# Designing a minibinder for a fungal N-terminal domain-containing protein

The target is a fungal N-terminal domain-containing protein from Physalacriaceae, possibly a single domain of it.

Target sequence: MPSFNACHQVASLAEASGIPYIEKLAKVAVAVMELLEQRKKNKKDVKALCESIANTVVVINTVVRMNEEAGAAYFKDICAEMEAYLTSLAQELKGEIERKHSGIKSFFNTQELRDTIQDYRMRVDDLKTDFLIHVTGNCLSVLVELQTTQQELICLMVEIRNKENTARTIYDIAVDSTLFVSLPSQTYHFRVL

Starting binder sequence: GKNGEPLMTPEEKAELKRLQDEFAAAADNVTYQQNKMVAVYQIMLTSDDIPDPDISKGGRSSDLDAAMRVTAKAEKNLREFALSILAR

The predicted pose of the binder on its target:
Amino acid sequence: MPSFNACHQVASLAEASGIPYIEKLAKVAVAVMELLEQRKKNKKDVKALCESIANTVVVINTVVRMNEEAGAAYFKDICAEMEAYLTSLAQELKGEIERKHSGIKSFFNTQELRDTIQDYRMRVDDLKTDFLIHVTGNCLSVLVELQTTQQELICLMVEIRNKENTARTIYDIAVDSTLFVSLPSQTYHFRVL
Amino acid sequence: GKNGEPLMTPEEKAELKRLQDEFAAAADNVTYQQNKMVAVYQIMLTSDDIPDPDISKGGRSSDLDAAMRVTAKAEKNLREFALSILAR
């Protein structure tokens, strides 16, 4: 299943994605997922959260790979915002772990995290739709330009054929005129153009 | 030619044919690359799951850009030769 590989894909992107703003996001996403996996409480929810984080990063990478320059215009800012959020979350999770080791009672609300990650997921999905519509439109404009060029070249070929036919017609008339001038006694065949 | 001379030599007719064929083949490749990109985009737009990252091995904008460059060169060559014939 594609979604079960999402965490592995994010780890690979964190090592080298070729797209710096995605690589930075992937690195902090790995850090957050590792900290979340240390939790013993709510393991089903933690697994779902990790998958949602990883899936969001993979969606961005998969869509952007088709056209990196256009992808940056759509995704660079949300990736930076997500990176900043996950960085702050990693600090909060580390603080929780330290307080538990010191015997201080601490609480972390996974519902607030889930809601925030879902908001990023929805915003990324909206940007994916907008981006793919945009790049599809660019692809279709290429076809229109090609059709215009083809019509122009067809017009040139028609002009060449017309000029070739005119040259042939002038030759036929010249031959006829030369023939009749060479035979002056045949007046009913004499023609001048 | 004005005095009934053929507009093109046999060699020039063959060259025009060759240039037309080169442009046609290049234009076919542009259409092919564009169709591949649209097909991949449609899969990405309709997928409920995260696509396999290898799905984009074909249909990249760089492949279409390369096909467009080859077509632009073939178009330039054909247009310049055709205009040189027409200028006679």

All structures and binding effects described here are computed, and none has been measured.

## The connecting loop and its flanking helices

Q: What happens when the starting binder gets phenylalanine in place of Arg60 in the loop between its helices, plus serine in place of Leu64 and valine in place of Ile85 in helix 2?

A: Predicted binding is greatly reduced, so the starting design remains the incumbent, the best so far. Originally, Leu64 rests on target Val142, Ile85 rests on target Ile160, and Arg60 grazes target Arg65 and Met66. The mutant cannot be placed reliably on the target, so lost hydrophobic packing is only a possible explanation.

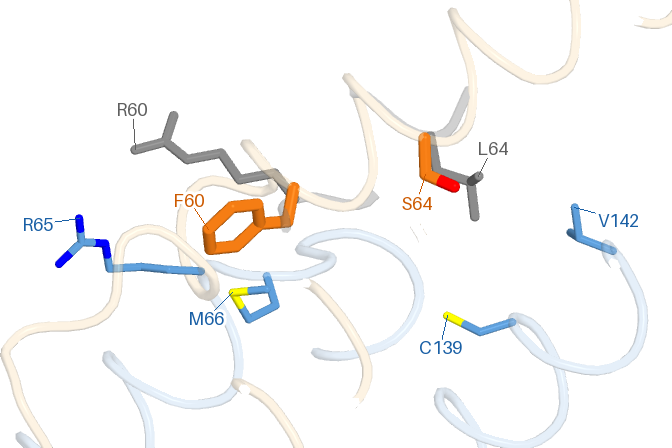
Phenylalanine in place of Arg60 and serine in place of Leu64, overlaid on the earlier pose near target Arg65, Met66 and Val142, with old side chains gray, new ones orange and target residues blue. These views use one predicted model apiece and draw its polar contacts as dashes; the text follows the consensus of the predictions, so the two can differ.

Q: What does alanine in place of Ile50 do in the binder's loop?

A: It is predicted to be neutral, and the incumbent stays. Ile50 touches target Asn55, and alanine keeps that contact while adding target Val58. The larger isoleucine apparently contributes little here.

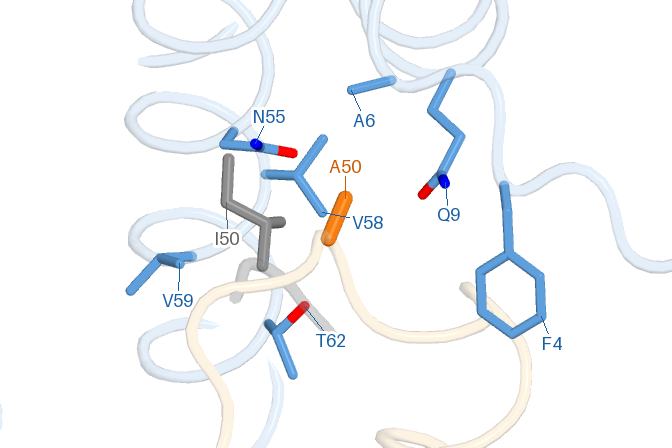
Alanine in place of Ile50, near target Asn55, Val58, Val59 and Thr62.

Q: How does the binder fare with tyrosine in place of Ile50, together with isoleucine in place of Leu45 in helix 1?

A: Predicted binding is greatly improved, and this mutant becomes the incumbent. Position 45 lies against target Thr129 and Leu132 with either side chain. Tyr50 leaves target Asn55 to settle on target Val59 and Thr62 and hydrogen bond to target Lys128. A ring with a polar tip plausibly suits this mixed surface, although neither mutation is tested alone.

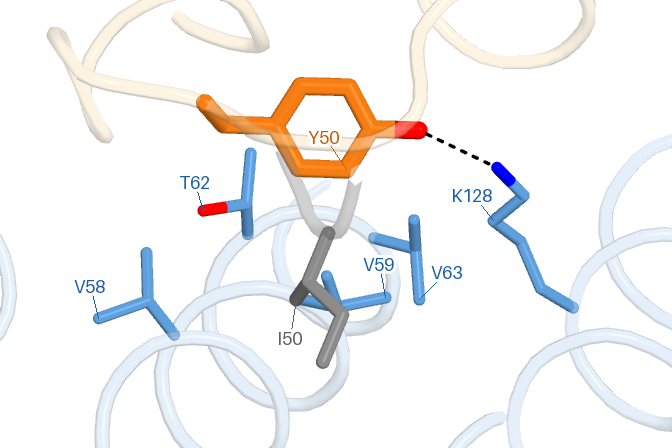
Tyrosine in place of Ile50, with the old binder overlaid on the new pose, near target Val59, Thr62 and Lys128.

## The helical faces and the loop beside target Met66

Q: What is the effect of alanine in place of Gln34 in the binder's helix 1?

A: The mutation is predicted to impair binding and is dropped. Gln34 hydrogen bonds to the backbone of target Cys139 and touches target Val142 and Leu143. Alanine keeps only the Leu143 contact, and the binder shifts. In this background, new packing by binder Thr31 and Val38 seems not to cover the loss.

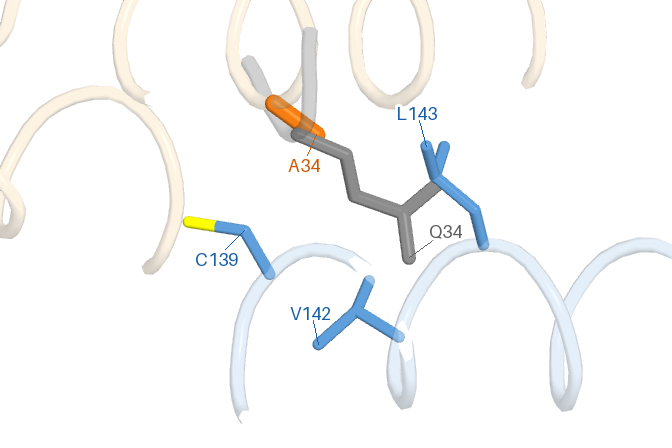
Alanine in place of Gln34, near target Cys139, Val142 and Leu143.

Q: What about leucine in place of Met44 in helix 1, with proline in place of Ser56 and lysine in place of Arg60 in the loop?

A: Predicted binding is essentially unchanged, so the incumbent stands. Met44 reaches target Thr62, Val63, Met66 and Leu132, and its backbone bonds to target Lys128. Leucine meets only target Val59 and Leu132, and both loop positions loosen their contacts. The binder shifts, bringing its Val38 onto target Cys139 and Leu140, which may compensate.

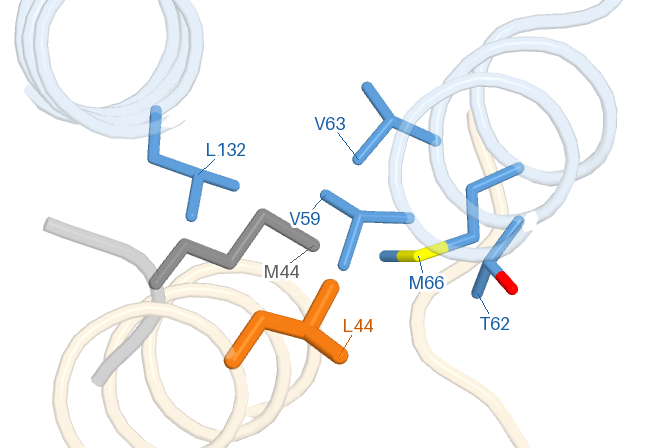
Leucine in place of Met44, near target Val59, Thr62, Val63, Met66 and Leu132.

Q: What follows from valine in place of Ile55 and alanine in place of Ser56 in the loop, with isoleucine in place of Ala82 in helix 2?

A: The combination is predicted to be strongly deleterious and is set aside. Neither loop position now holds a steady contact. Ala82 touches target Leu156, and isoleucine extends to target Met157 and Ile160 as well. However, binder Leu78 loses target Met157, and binder Lys13 loses its salt bridge to target Glu164. The added bulk may displace its neighbours, though the loop mutations could also matter.

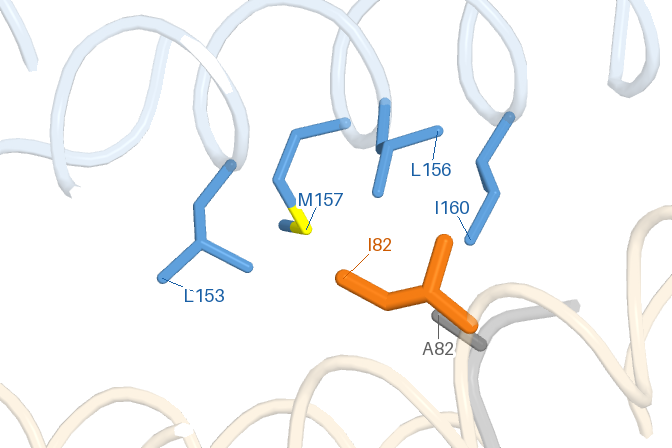
Isoleucine in place of Ala82, near target Leu153, Leu156, Met157 and Ile160.

Q: How does helix 1 respond to proline in place of Leu16 and glutamine in place of Phe23?

A: Predicted binding is sharply reduced, and the incumbent stays. Phe23 spans target Thr149, Gln150 and Leu153, whereas glutamine retains only Leu153 in a shifted pose. Proline still touches target Met157, as leucine does, but tends to disrupt helices. Both helix distortion and loss of the aromatic surface could contribute.

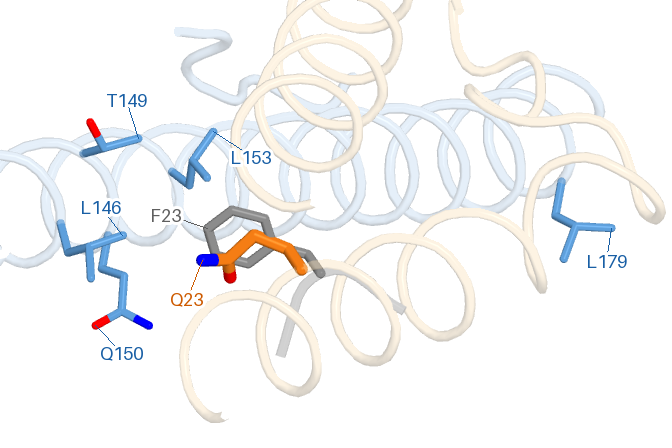
Glutamine in place of Phe23, near target Leu146, Thr149, Gln150 and Leu153.

Q: What does valine in place of Gly59 do in the binder's loop?

A: This single mutation is predicted to improve binding and is carried forward. Glycine only brushes target Met66, while valine supplies a nonpolar side chain that lies against it. Covering the methionine probably helps, and valine may also stiffen the loop. The pose shifts too, bringing binder Thr31 onto target Leu143 and binder Gln34 onto target Leu140.

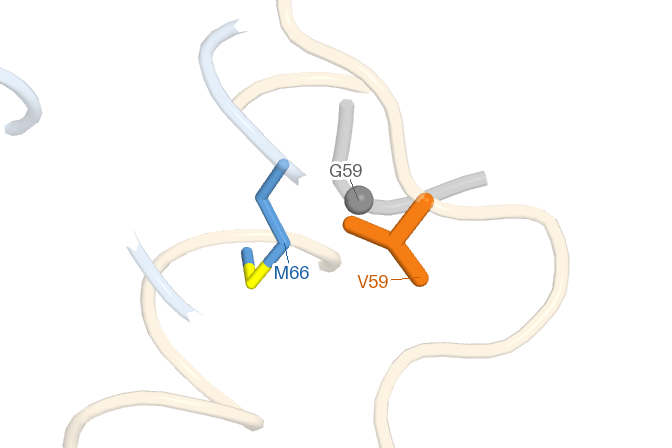
Valine in place of Gly59 beside target Met66, with the old binder overlaid on the new pose.

## Along the target helix from Leu132 to Lys163

Q: What comes of lysine in place of Thr31 and leucine in place of Ile45, both in the binder's helix 1?

A: Together they are predicted to impair binding severely, and neither is kept. Lys31 retains threonine's contact with target Leu143 and adds target Leu146, while position 45 stays on target Leu132. A charge between two leucines may be costly, but the paired mutations leave the cause uncertain.

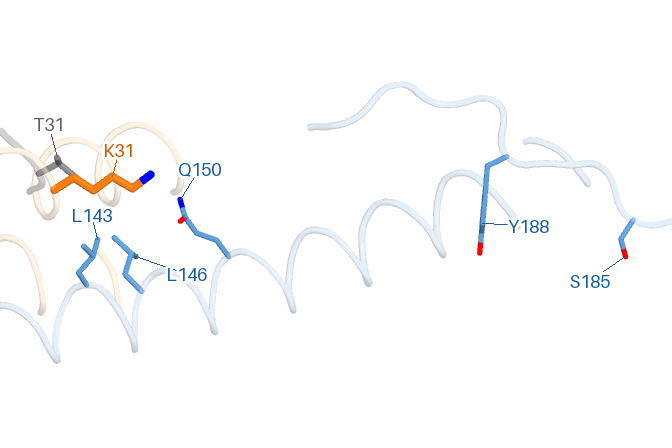
Lysine in place of Thr31, near target Leu143, Leu146 and Gln150.

Q: And phenylalanine in place of Met44 in helix 1, with glutamine in place of Asp49 in the loop?

A: Predicted binding is greatly reduced, leaving the incumbent in place. Phenylalanine keeps target Thr62 but trades methionine's contacts with target Val59 and Leu132 for target Met66 and a backbone bond to target Lys128. Position 49 loses a faint contact with target Asn55. The rigid ring may fit this site less well than an aliphatic chain, though its effect is not isolated.

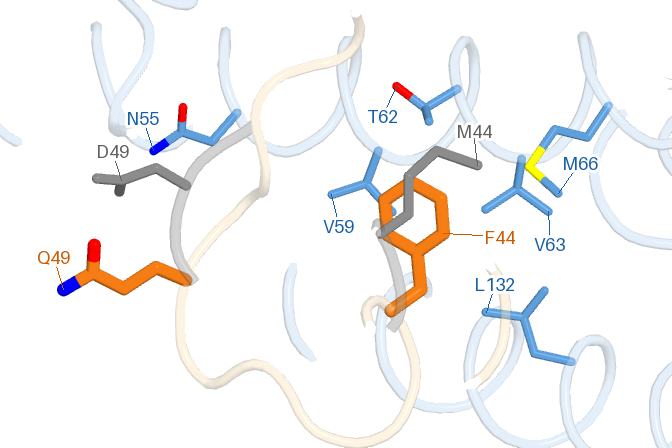
Phenylalanine in place of Met44 and glutamine in place of Asp49, near target Asn55, Val59, Thr62, Met66 and Leu132.

Q: What happens in helix 2 with arginine in place of Ala82 and valine in place of Leu83?

A: The pair is predicted to be deleterious and is not adopted. Arg82 keeps target Leu156, adds target Ile160 and forms a salt bridge with target Glu159, while position 83 loses its slight touch on Leu156. Binder Leu16 and Ile85 both lose target Ile160. As with isoleucine, a larger residue at 82 may gain contacts at its neighbours' expense.

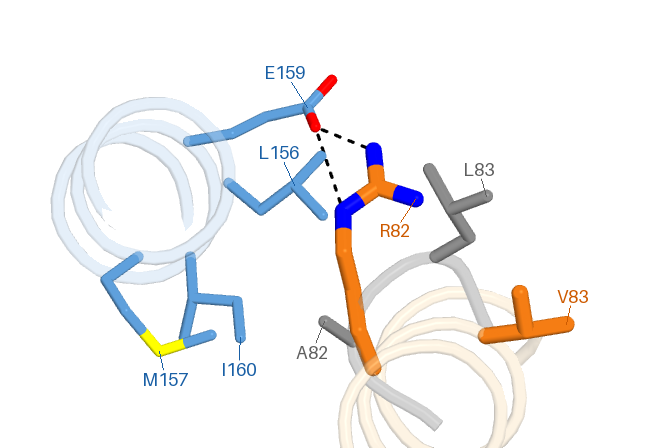
Arginine in place of Ala82 and valine in place of Leu83, near target Leu156, Met157, Glu159 and Ile160.

Q: How does a mutant fare with arginine in place of Gln34 in helix 1 and proline in place of Ser61 in helix 2?

A: Its predicted binding is much reduced, so the incumbent remains. Arg34 keeps target Cys139 and Leu143 but loses target Leu140. Ser61 hydrogen bonds to the backbones of target Met66 and Asn67. Proline, with neither an amide hydrogen nor a hydroxyl, touches that stretch without those bonds. Their loss, or the new charge beside a hydrophobic patch, could explain the result.

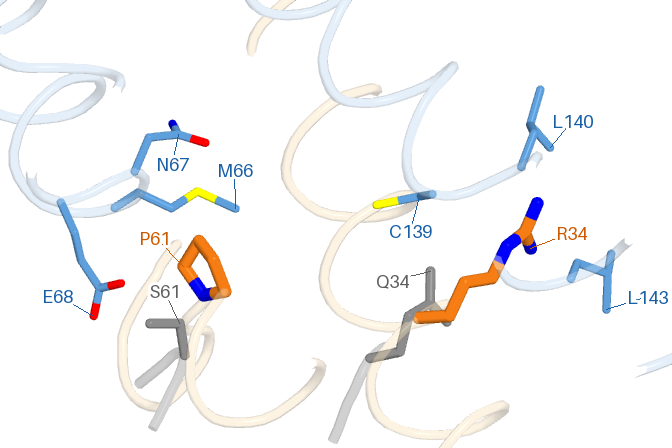
Proline in place of Ser61 and arginine in place of Gln34, near target Met66, Asn67, Cys139, Leu140 and Leu143.

Q: What about histidine in place of Asn35 and tryptophan in place of Tyr41 in helix 1, with glutamate in place of Arg60 in the loop?

A: These mutations are predicted to be strongly deleterious and are dropped. Tyr41 contacts target Val63, Met66, Val135 and Thr136 and hydrogen bonds to target Asn67. Tryptophan bonds to the backbone of target Leu132 and lies against only that residue and Thr136. Position 60 leaves target Glu68, perhaps through charge repulsion, and position 35 loses a marginal contact. Losing tyrosine's bridge between two target helices is one plausible cause.

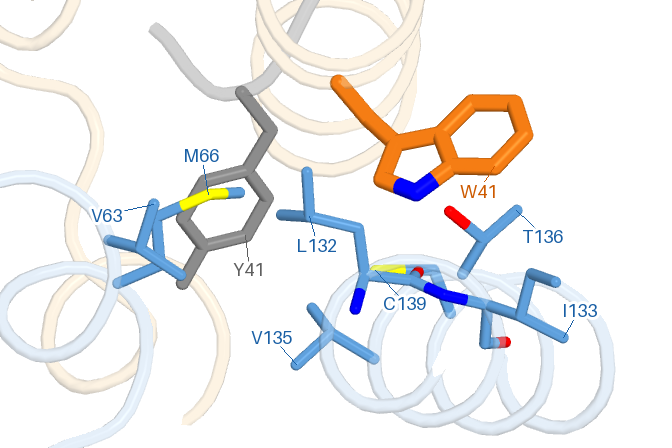
Tryptophan in place of Tyr41, near target Val63, Met66, Leu132, Val135 and Thr136.

Q: What is the effect of threonine in place of Ala27 in helix 1 and methionine in place of Arg88 at the binder's C terminus?

A: Predicted binding is reduced, and the incumbent holds. Position 27 stays on target Leu146, while position 88 loses its backbone hydrogen bond to target Lys163. That loss may matter, as may threonine's weaker preference for helices.

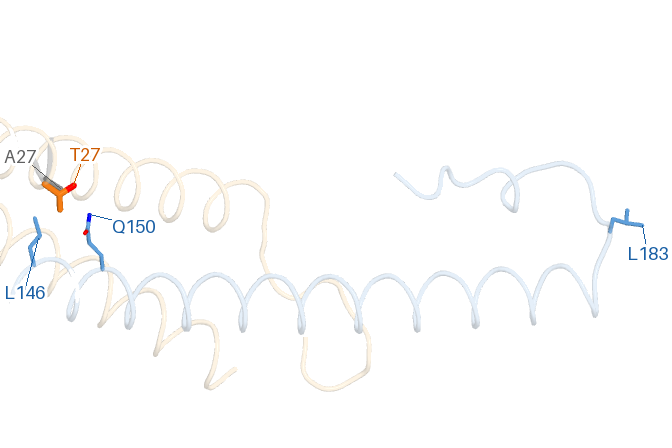
Threonine in place of Ala27, near target Leu146, Gln150 and Leu183.

## Helix 1 around target Cys139

Q: What results from alanine in place of Gln34, isoleucine in place of Val38 and leucine in place of Ile45, all in the binder's helix 1?

A: The trio is predicted to be beneficial and gives the new incumbent. Ala34 keeps target Leu143 but releases target Cys139 and Leu140. Ile38 covers both, as valine does, and adds target Thr136. Leu45 reaches target Thr129 as well as Leu132. Alanine at 34 alone impairs predicted binding in an earlier background, so context seems to matter. It may make room for the larger isoleucine one turn away, but no single mutation can take the credit.

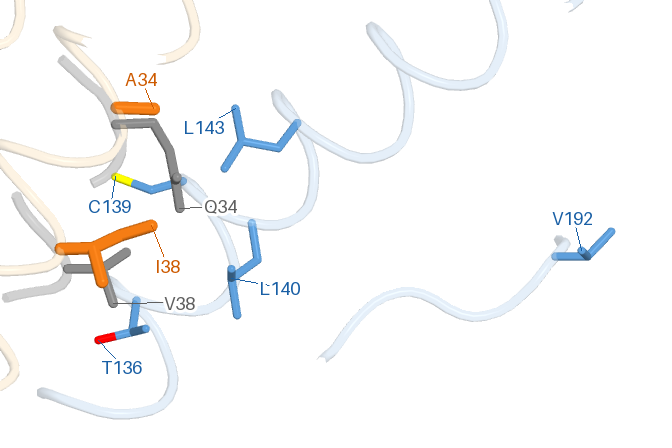
Isoleucine in place of Val38 and alanine in place of Gln34, near target Thr136, Cys139, Leu140 and Leu143.

Q: What does tyrosine in place of Val30 do in helix 1?

A: Predicted binding is about the same, and valine is retained. Tyrosine preserves the contact with target Leu146, while also touching target Val142 and hydrogen bonding to its backbone. The contacts do not explain why these additions bring no gain.

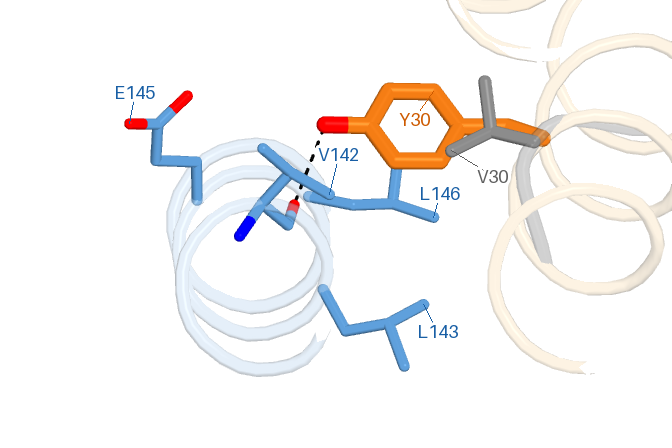
Tyrosine in place of Val30, near target Val142, Leu143, Glu145 and Leu146.

Q: What happens with arginine in place of Tyr41 in helix 1, threonine in place of Asp48 in the loop and threonine in place of Ile85 in helix 2?

A: The set is predicted to impair binding greatly and is not kept. Of tyrosine's broad contacts, Arg41 retains only target Leu132, and the hydrogen bond to target Asn67 disappears. Position 48 loses a faint contact with target Asn55, and Thr85 offers target Ile160 a more polar partner. The result again suggests that tyrosine's bridge matters, though the other mutations may contribute.

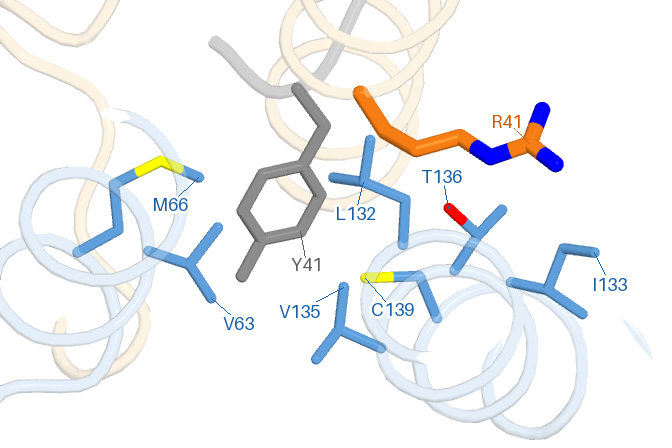
Arginine in place of Tyr41, near target Val63, Met66, Leu132, Val135 and Thr136.

## The whole interface

The best-ranked design has alanine in place of Gln34, isoleucine in place of Val38, tyrosine in place of Ile50 and valine in place of Gly59, with position 45 back at leucine. Its predicted binding is greatly improved over the start, and its interface is modelled with confidence.

Final binder sequence: GKNGEPLMTPEEKAELKRLQDEFAAAADNVTYQANKMIAVYQIMLTSDDYPDPDISKGVRSSDLDAAMRVTAKAEKNLREFALSILAR

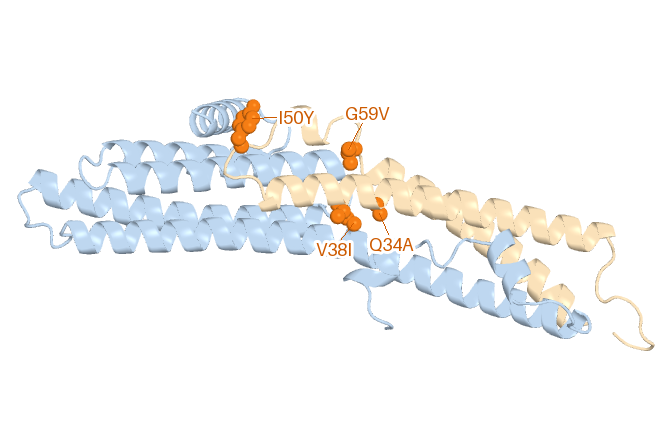
The final complex, with the target pale blue, the binder pale orange and side chains that differ from the start shown as orange spheres.

The predictions favor a long, mostly hydrophobic binder face. At one end, tyrosine at 41 bridges two target helices, beside aliphatic residues at 38, 44 and 45. Valine at binder position 59 covers target Met66, and serine at 61 bonds to the nearby target backbone. Tyrosine at 50 belongs to a strongly favored pair, although it has no steady contact in the final model. Alanine at 34 is favored only alongside Ile38 and Leu45.

Further along, the favored binder places aromatic Phe23 on target Leu153, small Ala27 and Ala82 on target Leu146 and Leu156, and nonpolar Leu16 and Ile85 on target Ile160. Binder Lys13 pairs with target Glu164.

The predictions argue against charges at binder positions 31, 34 and 41, tryptophan at 41, phenylalanine at 44, extra bulk at 82, proline at 16 or 61, and polar replacements for hydrophobic contacts. These warnings come from combined mutations, so each remains an inference.